A proline sits where a surface loop of ribonuclease H runs into a helix, with a glycine and a histidine just before it and two glutamates close behind. Its ring offers a small nonpolar patch in a largely polar neighborhood. This patch and the adjoining strands formed the site for a designed antibody Fv.

Target sequence: MKQVDIFTDGACSGNPGPGGWGAVLRYGDKEKELFGGEAETTNNRMELMAAISSLNALKSPCEVNLYTDSKYVMDGISKWIFGWKKNGWKTADKKPVKNAELWQALEEARNRHQVTLHWVKGHAGHPENERADELARKGMEPFKRK

Starting design: VH: QVQLQESGPGLVKPSETLSLTCTVSGFSITKYYWHWVRQAPGKGLEWLGVIRSKGKTNYNTPFTSRLTISVDTSKNQFSLKLSSVTAADTAVYYCARLTFTYLRHWGQGTLVTVSS VL: EIVLTQSPDFQSVTPKEKVTITCRASQSVDTNLHWYQQKPDQSPKLLIKHAKQLMSGIPSRFSGSGSGTDFTLTINSLEAEDAATYYCQQYDKNTATFGQGTKLEIK

Modelled complex:
Amino acid sequence: MKQVDIFTDGACSGNPGPGGWGAVLRYGDKEKELFGGEAETTNNRMELMAAISSLNALKSPCEVNLYTDSKYVMDGISKWIFGWKKNGWKTADKKPVKNAELWQALEEARNRHQVTLHWVKGHAGHPENERADELARKGMEPFKRK
Amino acid sequence: QVQLQESGPGLVKPSETLSLTCTVSGFSITKYYWHWVRQAPGKGLEWLGVIRSKGKTNYNTPFTSRLTISVDTSKNQFSLKLSSVTAADTAVYYCARLTFTYLRHWGQGTLVTVSS
Amino acid sequence: EIVLTQSPDFQSVTPKEKVTITCRASQSVDTNLHWYQQKPDQSPKLLIKHAKQLMSGIPSRFSGSGSGTDFTLTINSLEAEDAATYYCQQYDKNTATFGQGTKLEIK
Repeated sequence: MKQVDIFTDGACSGNPGPGGWGAVLRYGDKEKELFGGEAETTNNRMELMAAISSLNALKSPCEVNLYTDSKYVMDGISKWIFGWKKNGWKTADKKPVKNAELWQALEEARNRHQVTLHWVKGHAGHPENERADELARKGMEPFKRK
Repeated sequence: QVQLQESGPGLVKPSETLSLTCTVSGFSITKYYWHWVRQAPGKGLEWLGVIRSKGKTNYNTPFTSRLTISVDTSKNQFSLKLSSVTAADTAVYYCARLTFTYLRHWGQGTLVTVSS
Repeated sequence: EIVLTQSPDFQSVTPKEKVTITCRASQSVDTNLHWYQQKPDQSPKLLIKHAKQLMSGIPSRFSGSGSGTDFTLTINSLEAEDAATYYCQQYDKNTATFGQGTKLEIK
């Protein structure tokens, strides 16, 4: 099983507003860069999209270390998702969980692999976070134009 | 395959400037962060500083007045200059590449002796 | 500033023994703590990244554990070639920090 490191970041100009996501995928000394964007989104949705898209880009089951500076993504996967699955993806007030369709997509994507999530402090000064941030901004740029 | 190789004079006189170059092969110097680390004889590892993409640097506090790290992208090299050296600056000097939060690739190291 | 304190500074060990080296951080580094082996006249070699992840080509007798502030490097059934100095390292805010080192000798 291949060991892959994935570094993700999301960006949004406004909340809601134009947004982008970026990812750097690393297998040994080989790297792949991914990015995308949306005209009307939030930072949390772009952070989810980065994780989903990068996992879906893997062609076979992998052992994945996924690095994110999103506490929202970390808390969802490590804590909230268990309750959401039991409650049919609804909150205590019987309303749909925010971003439920993306959480379901992320769950499906990570279940195809052996995924360990690692929280990293944003702007911690490592090159992959800088590159993922640049990719997210690149993905957002087409949607910021008038 | 990423490879790093230190080069420069092995002997430097007190009060002069220690100057070393790290040649990087197998990877572009523009995409990662590049570090200098030294080790005095019989002592532990001492981090000196980093140069990042676009030439930004950060130096270990005791060295901020004497240390300059620079990059030459056309030669795929980065360099260290340490001014006003004393015998305390005698050490093996390593260059290294930062991958995420760890120094994955190291040069072989070069001993620099500061002596009259 | 984050300080890494290793223990012990030095240990004389017998082949086939289990060896434990600790690293304590002055504040949490989560799992961003890495272990290096350095043999005489060689550059440091990365053994374990992110507290627990063994690097490719490193013998399975090496393992790491811990998170937050307390970390352990374990060598199960020590071999003579494991005589070396071991360092822990963290990186935050464009600054790398090493522990003071733990020297293992075989006897």

Every structure and binding outcome here is a prediction, with no measured affinity behind it. Residues are numbered sequentially along each chain, not by an antibody convention. Each mutant was built from and compared with the current lead, initially the starting design.

## Heavy-chain Tyr32Arg

Tyr32, in CDR-H1, hydrogen-bonded to the target's Arg26 and Glu31 and rested against both of them and Pro127. With arginine in its place, predicted binding was weaker. The mutant could not be modelled reliably, but a long, positive side chain may sit poorly beside Arg26.

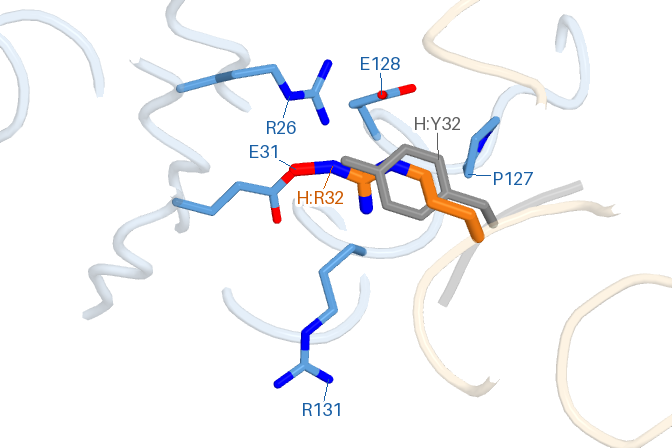
Heavy-chain Tyr32Arg, with the old side chain in gray, the new one in orange, and target residues including Arg26, Glu31 and Pro127 in blue. Each close-up shows one of several predicted models, with close polar atoms joined by dashes; only those that persist from model to model count as bonds in the text.

## Heavy-chain Tyr32Asp

Replacing the same tyrosine with a short, acidic aspartate left predicted affinity about the same. Asp32 kept the contact with the target's Pro127, but lost the hydrogen bonds and lay near the like charge of Glu128. Tyrosine's hydrogen bonds were apparently dispensable.

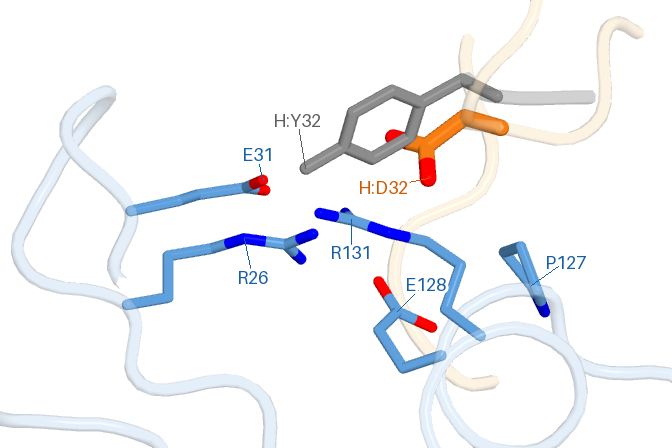
Heavy-chain Tyr32Asp with target Arg26, Pro127 and Glu128.

## Heavy-chain Tyr32Trp

Tryptophan put a larger ring where tyrosine had met the target's Arg26, Glu31 and Pro127. The result was a predicted loss, with no dependable structure to inspect. Since aspartate was tolerated and both arginine and tryptophan were not, space here may be limited.

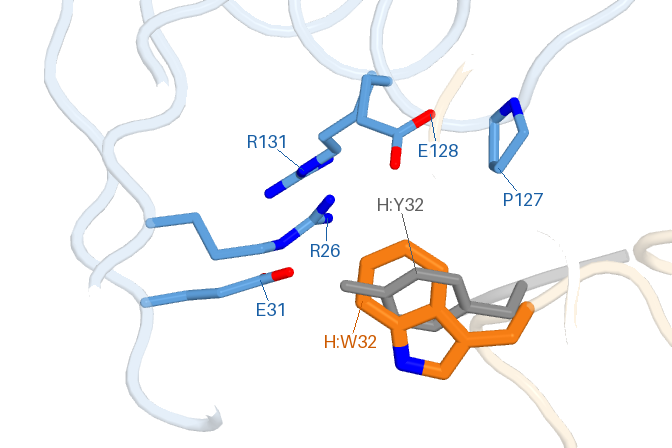
Heavy-chain Tyr32Trp with target Arg26, Glu31 and Pro127.

## Heavy-chain Ser53Lys

Ser53, in CDR-H2, made a hydrogen bond to the target's Glu130. Lysine produced no clear change in predicted binding. It lay along Glu130 and formed a salt bridge with Glu134, while heavy-chain Tyr33 lost its packing against Glu130 and light-chain Lys93 lost a backbone hydrogen bond to target Ala124. The gains and losses may have cancelled.

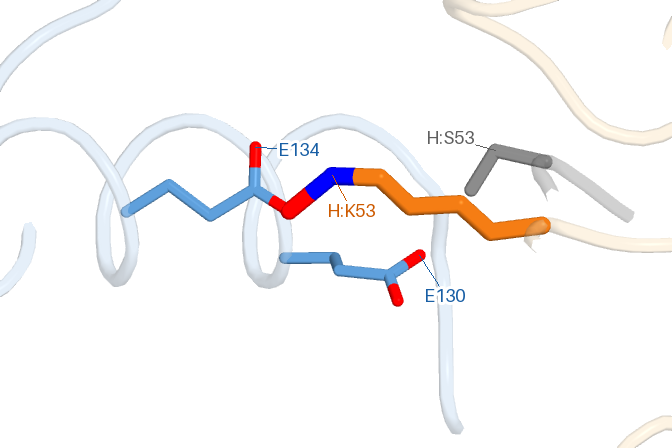
Heavy-chain Ser53Lys with target Glu130 and Glu134.

## Heavy-chain Tyr33Lys

Tyr33, in CDR-H1, lay across the target's Gly125, His126, Pro127 and Glu130, and hydrogen-bonded to that glutamate. Predicted affinity decreased sharply with lysine. Its placement was uncertain, but the loss suggested that a charge complementary to Glu130 could not replace a broad, flat ring.

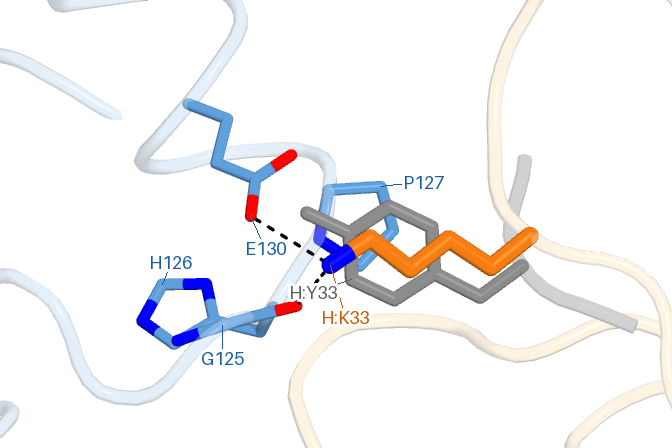
Heavy-chain Tyr33Lys with target Gly125, His126, Pro127 and Glu130.

## Heavy-chain Tyr33His

Histidine offered a smaller ring to the same stretch of target, and predicted binding held roughly steady. His33 still touched Pro127 and hydrogen-bonded to Glu130. It also bonded to the backbone of target Gly125, while light-chain Tyr91 lost its own bond there. A ring able to donate a hydrogen bond seemed to cover most of tyrosine's job.

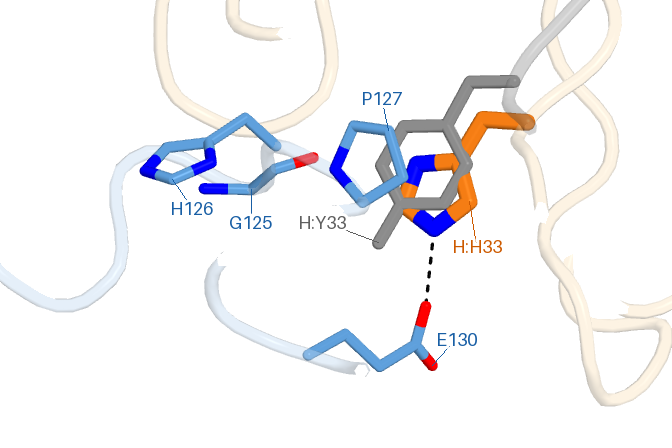
Heavy-chain Tyr33His with target Gly125, Pro127 and Glu130.

## Heavy-chain Tyr33Gln

This substitution exchanged the ring over the target's Pro127 for a flexible amide. Predicted binding was weaker, and the new contacts could not be assigned with confidence. Glutamine can donate hydrogen bonds, so the missing ingredient was plausibly the ring's packing surface.

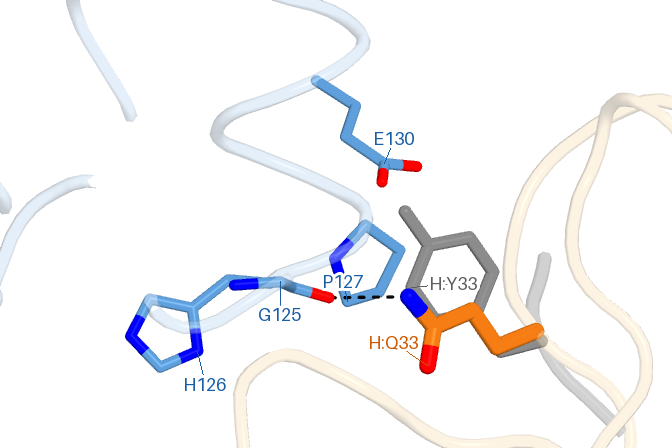
Heavy-chain Tyr33Gln with target Gly125, His126, Pro127 and Glu130.

## Heavy-chain Thr99Ile

Thr99, in CDR-H3, only grazed the target's Arg26 and Glu128. Isoleucine brought a predicted loss. No trustworthy model of the complex emerged, though a larger, wholly nonpolar side chain might be a poor match for two charged neighbors.

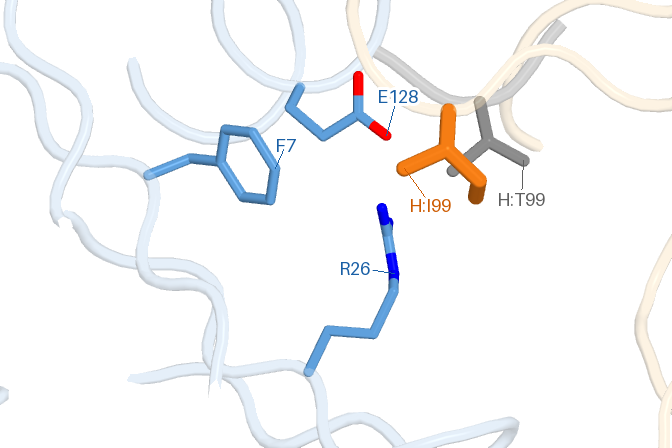
Heavy-chain Thr99Ile with target Phe7, Arg26 and Glu128.

## Heavy-chain Ser53Thr

Threonine added a methyl group to the serine that bonded to the target's Glu130. Predicted affinity was essentially unchanged. Thr53 kept the hydrogen bond, and although heavy-chain Tyr33 lost its packing against Glu130, the extra bulk appeared to matter little.

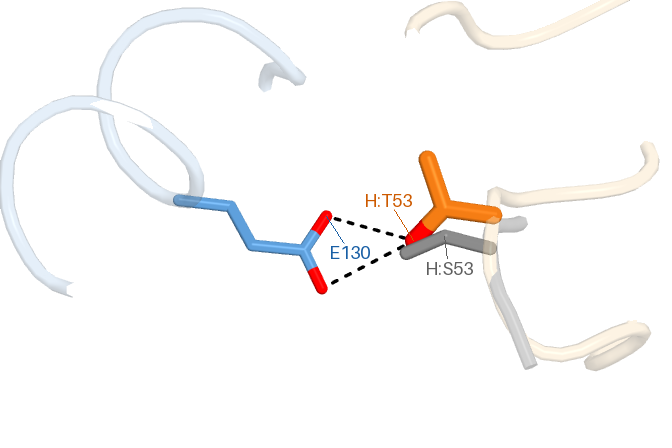
Heavy-chain Ser53Thr with target Glu130.

## Heavy-chain Tyr33Asn

Asparagine placed a short amide where tyrosine had covered the target's Gly125 through Pro127 and reached Glu130. Predicted affinity decreased. The bound arrangement remained unclear, but the result echoed glutamine: polarity without a ring seemed insufficient.

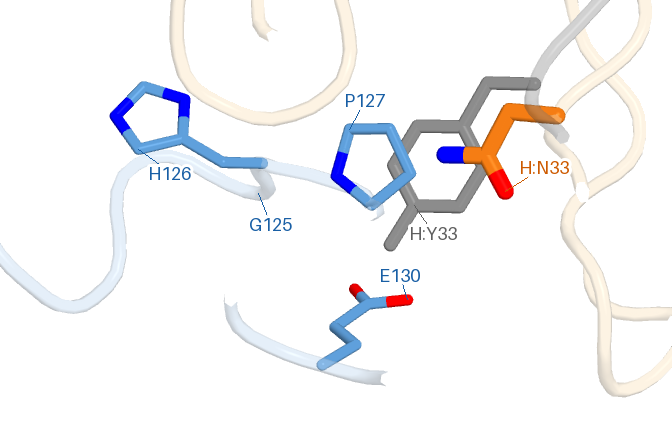
Heavy-chain Tyr33Asn with target Gly125, His126, Pro127 and Glu130.

## Light-chain Asn94Tyr

Asn94, in CDR-L3, made only glancing contact with the target's Ala124 and Gly125. With tyrosine, predicted binding was stronger, and this mutant became the current lead.

Tyr94 settled against Gly125. Because glycine has no side chain, it leaves backbone accessible to a flat ring, which may explain the gain. Heavy-chain Lys54 also picked up a salt bridge to target Glu134, though that bridge had appeared with heavy-chain Tyr33His without a net benefit.

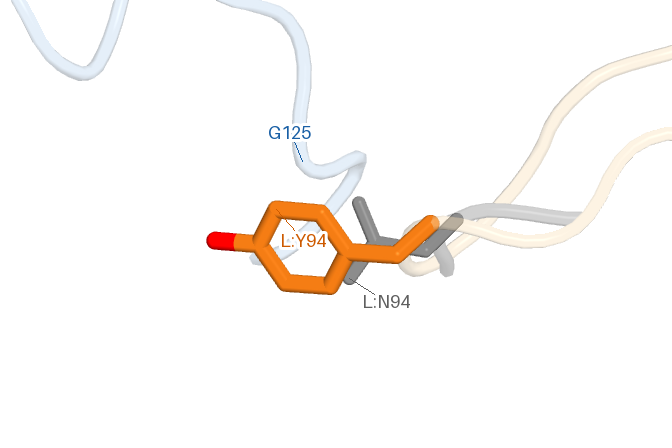
Light-chain Asn94Tyr with target Gly125.

## Heavy-chain Phe100His

Phe100, in CDR-H3, nestled among the target's Phe7, Tyr67, Val120 and His126, and its backbone hydrogen-bonded to Glu128. Histidine made little difference to predicted binding, so the current lead kept phenylalanine.

His100 retained the backbone bond and the contacts with Phe7 and Tyr67, but lost Val120 and His126. The retained contacts may have been the important ones, or new packing elsewhere, including heavy-chain Phe27 against target Glu31, may have compensated.

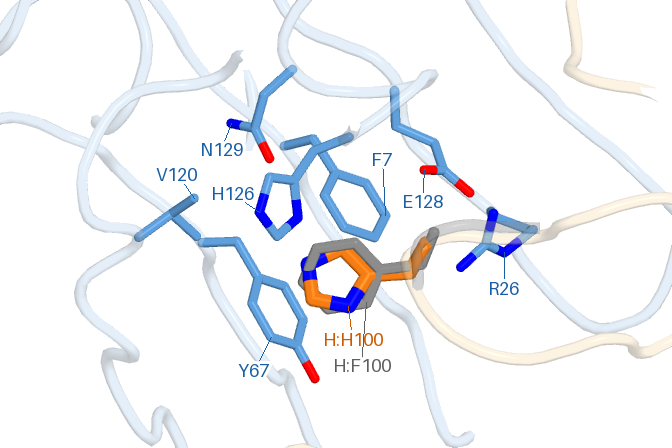
Heavy-chain Phe100His with target Phe7, Tyr67, Val120 and His126.

## Heavy-chain Thr99Asp

In the current lead, Thr99 leaned against the target's Arg26. Aspartate gave a predicted gain and was carried forward alongside light-chain Asn94Tyr.

Asp99 kept that contact and added a salt bridge to Arg26, which probably outweighed the nearby negative charge of target Glu128. A preference for a charge partner would also fit the loss with isoleucine. Other contacts shifted too: heavy-chain Lys31 and Tyr32 engaged target Arg131, while heavy-chain Leu98 came away from Pro127.

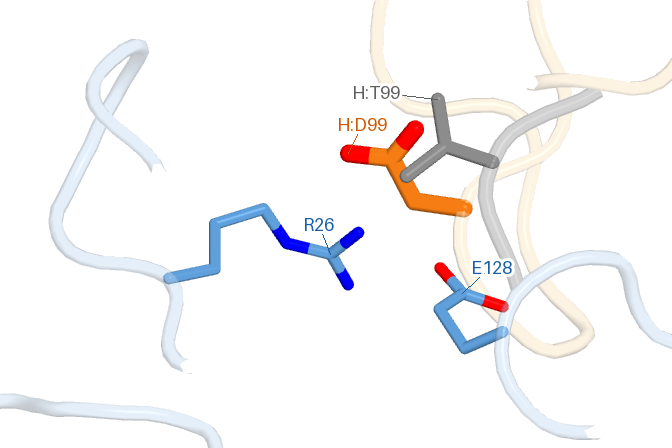
Heavy-chain Thr99Asp with target Arg26 and Glu128.

## Light-chain Asn32Tyr

Asn32, in CDR-L1, had no consistent contact with the target. Predicted affinity stayed about level with tyrosine, and the substitution was not kept. The new side chain hydrogen-bonded to the backbone of target Trp119, but light-chain His50 lost its packing against target Tyr67, so one contact may simply have been traded for another.

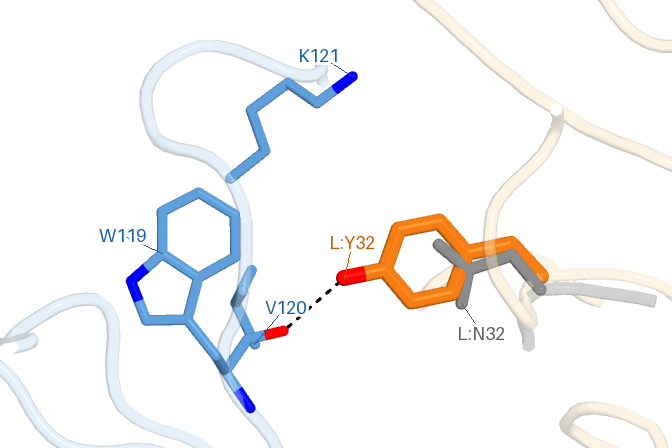
Light-chain Asn32Tyr with target Trp119, Val120 and Lys121.

## Heavy-chain Tyr33Ala

Tyr33 still covered the target's Gly125, His126 and Pro127 and bonded to Glu130. Trimming it to alanine weakened predicted binding. Ala33 merely brushed Pro127, and a new salt bridge from heavy-chain Arg52 to Glu130 apparently could not make up for the missing ring and hydroxyl.

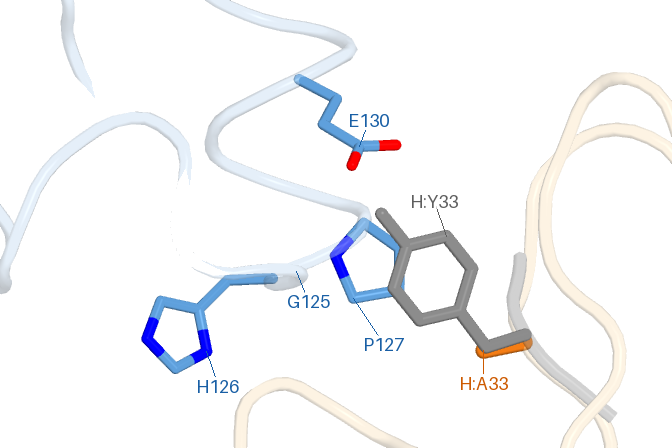
Heavy-chain Tyr33Ala with target Gly125, His126, Pro127 and Glu130.

## Heavy-chain Tyr33Lys in a new background

Lysine again replaced the tyrosine over the target's Pro127, now with light-chain Tyr94 and heavy-chain Asp99 present. The predicted loss was large, as before, and no reliable structure resulted. Because lysine cost more than alanine, its charge or flexibility may have added a penalty beyond removal of the ring.

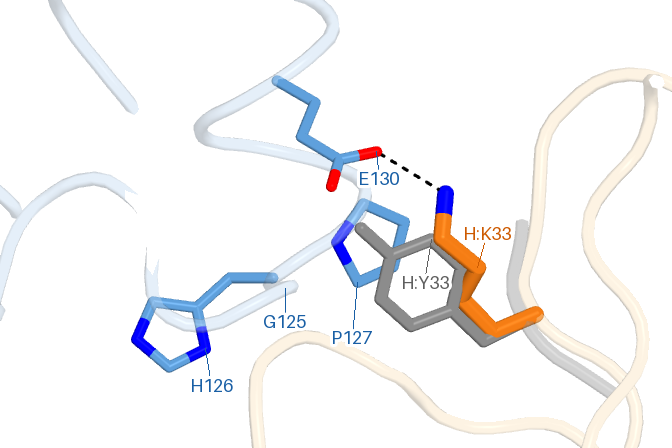
Heavy-chain Tyr33Lys with target Gly125, His126, Pro127 and Glu130.

## Heavy-chain Thr101Pro

Thr101, in CDR-H3, made no lasting contact with the target. Predicted affinity increased greatly with proline, making this mutant the current lead.

Pro101 pressed against the target's Tyr67. Elsewhere, heavy-chain Tyr33 regained its packing against Glu130, and heavy-chain Tyr32 lost its hydrogen bond to Arg131. Proline rings pair well with aromatic faces, and proline also restricts the backbone, so it may have both added a contact and steadied the loop carrying Asp99 and Phe100.

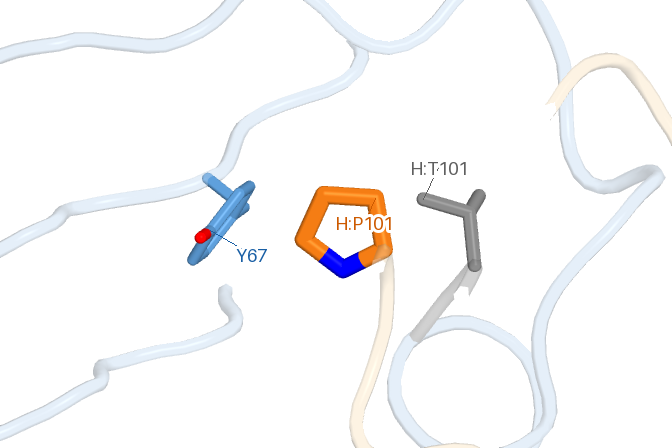
Heavy-chain Thr101Pro with target Tyr67.

## What the predictions favor

The best design combined light-chain Asn94Tyr with heavy-chain Thr99Asp + Thr101Pro. Its predicted binding was far stronger than that of the start, and its interface was modelled with confidence.

Final design: VH: QVQLQESGPGLVKPSETLSLTCTVSGFSITKYYWHWVRQAPGKGLEWLGVIRSKGKTNYNTPFTSRLTISVDTSKNQFSLKLSSVTAADTAVYYCARLDFPYLRHWGQGTLVTVSS VL: EIVLTQSPDFQSVTPKEKVTITCRASQSVDTNLHWYQQKPDQSPKLLIKHAKQLMSGIPSRFSGSGSGTDFTLTINSLEAEDAATYYCQQYDKYTATFGQGTKLEIK

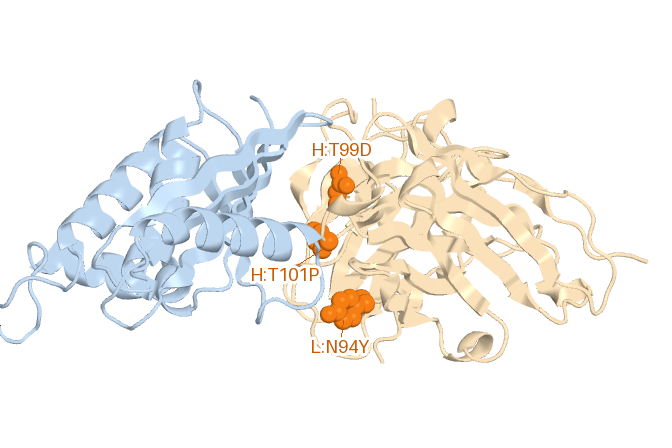
The whole final complex, with the target in pale blue, the binder in pale orange, and side chains that differ from the start as orange spheres.

Around the target's Gly125 and Pro127, the predictions favor rings. Heavy-chain position 33 needs one that can also hydrogen-bond to Glu130, with tyrosine and histidine serving about equally. Light-chain position 94 does better with tyrosine against Gly125.

Along the strands, they favor a CDR-H3 with aspartate at 99 to pair with target Arg26, phenylalanine or histidine at 100 against Phe7 and Tyr67, and proline at 101 against Tyr67. Heavy-chain position 53 is more permissive, accepting serine, threonine or lysine, and an extra polar contact there or at light-chain position 32 brings no clear predicted gain.

The choices to avoid in the heavy chain are arginine or tryptophan at 32, isoleucine at 99, and side chains without a ring at 33, above all lysine.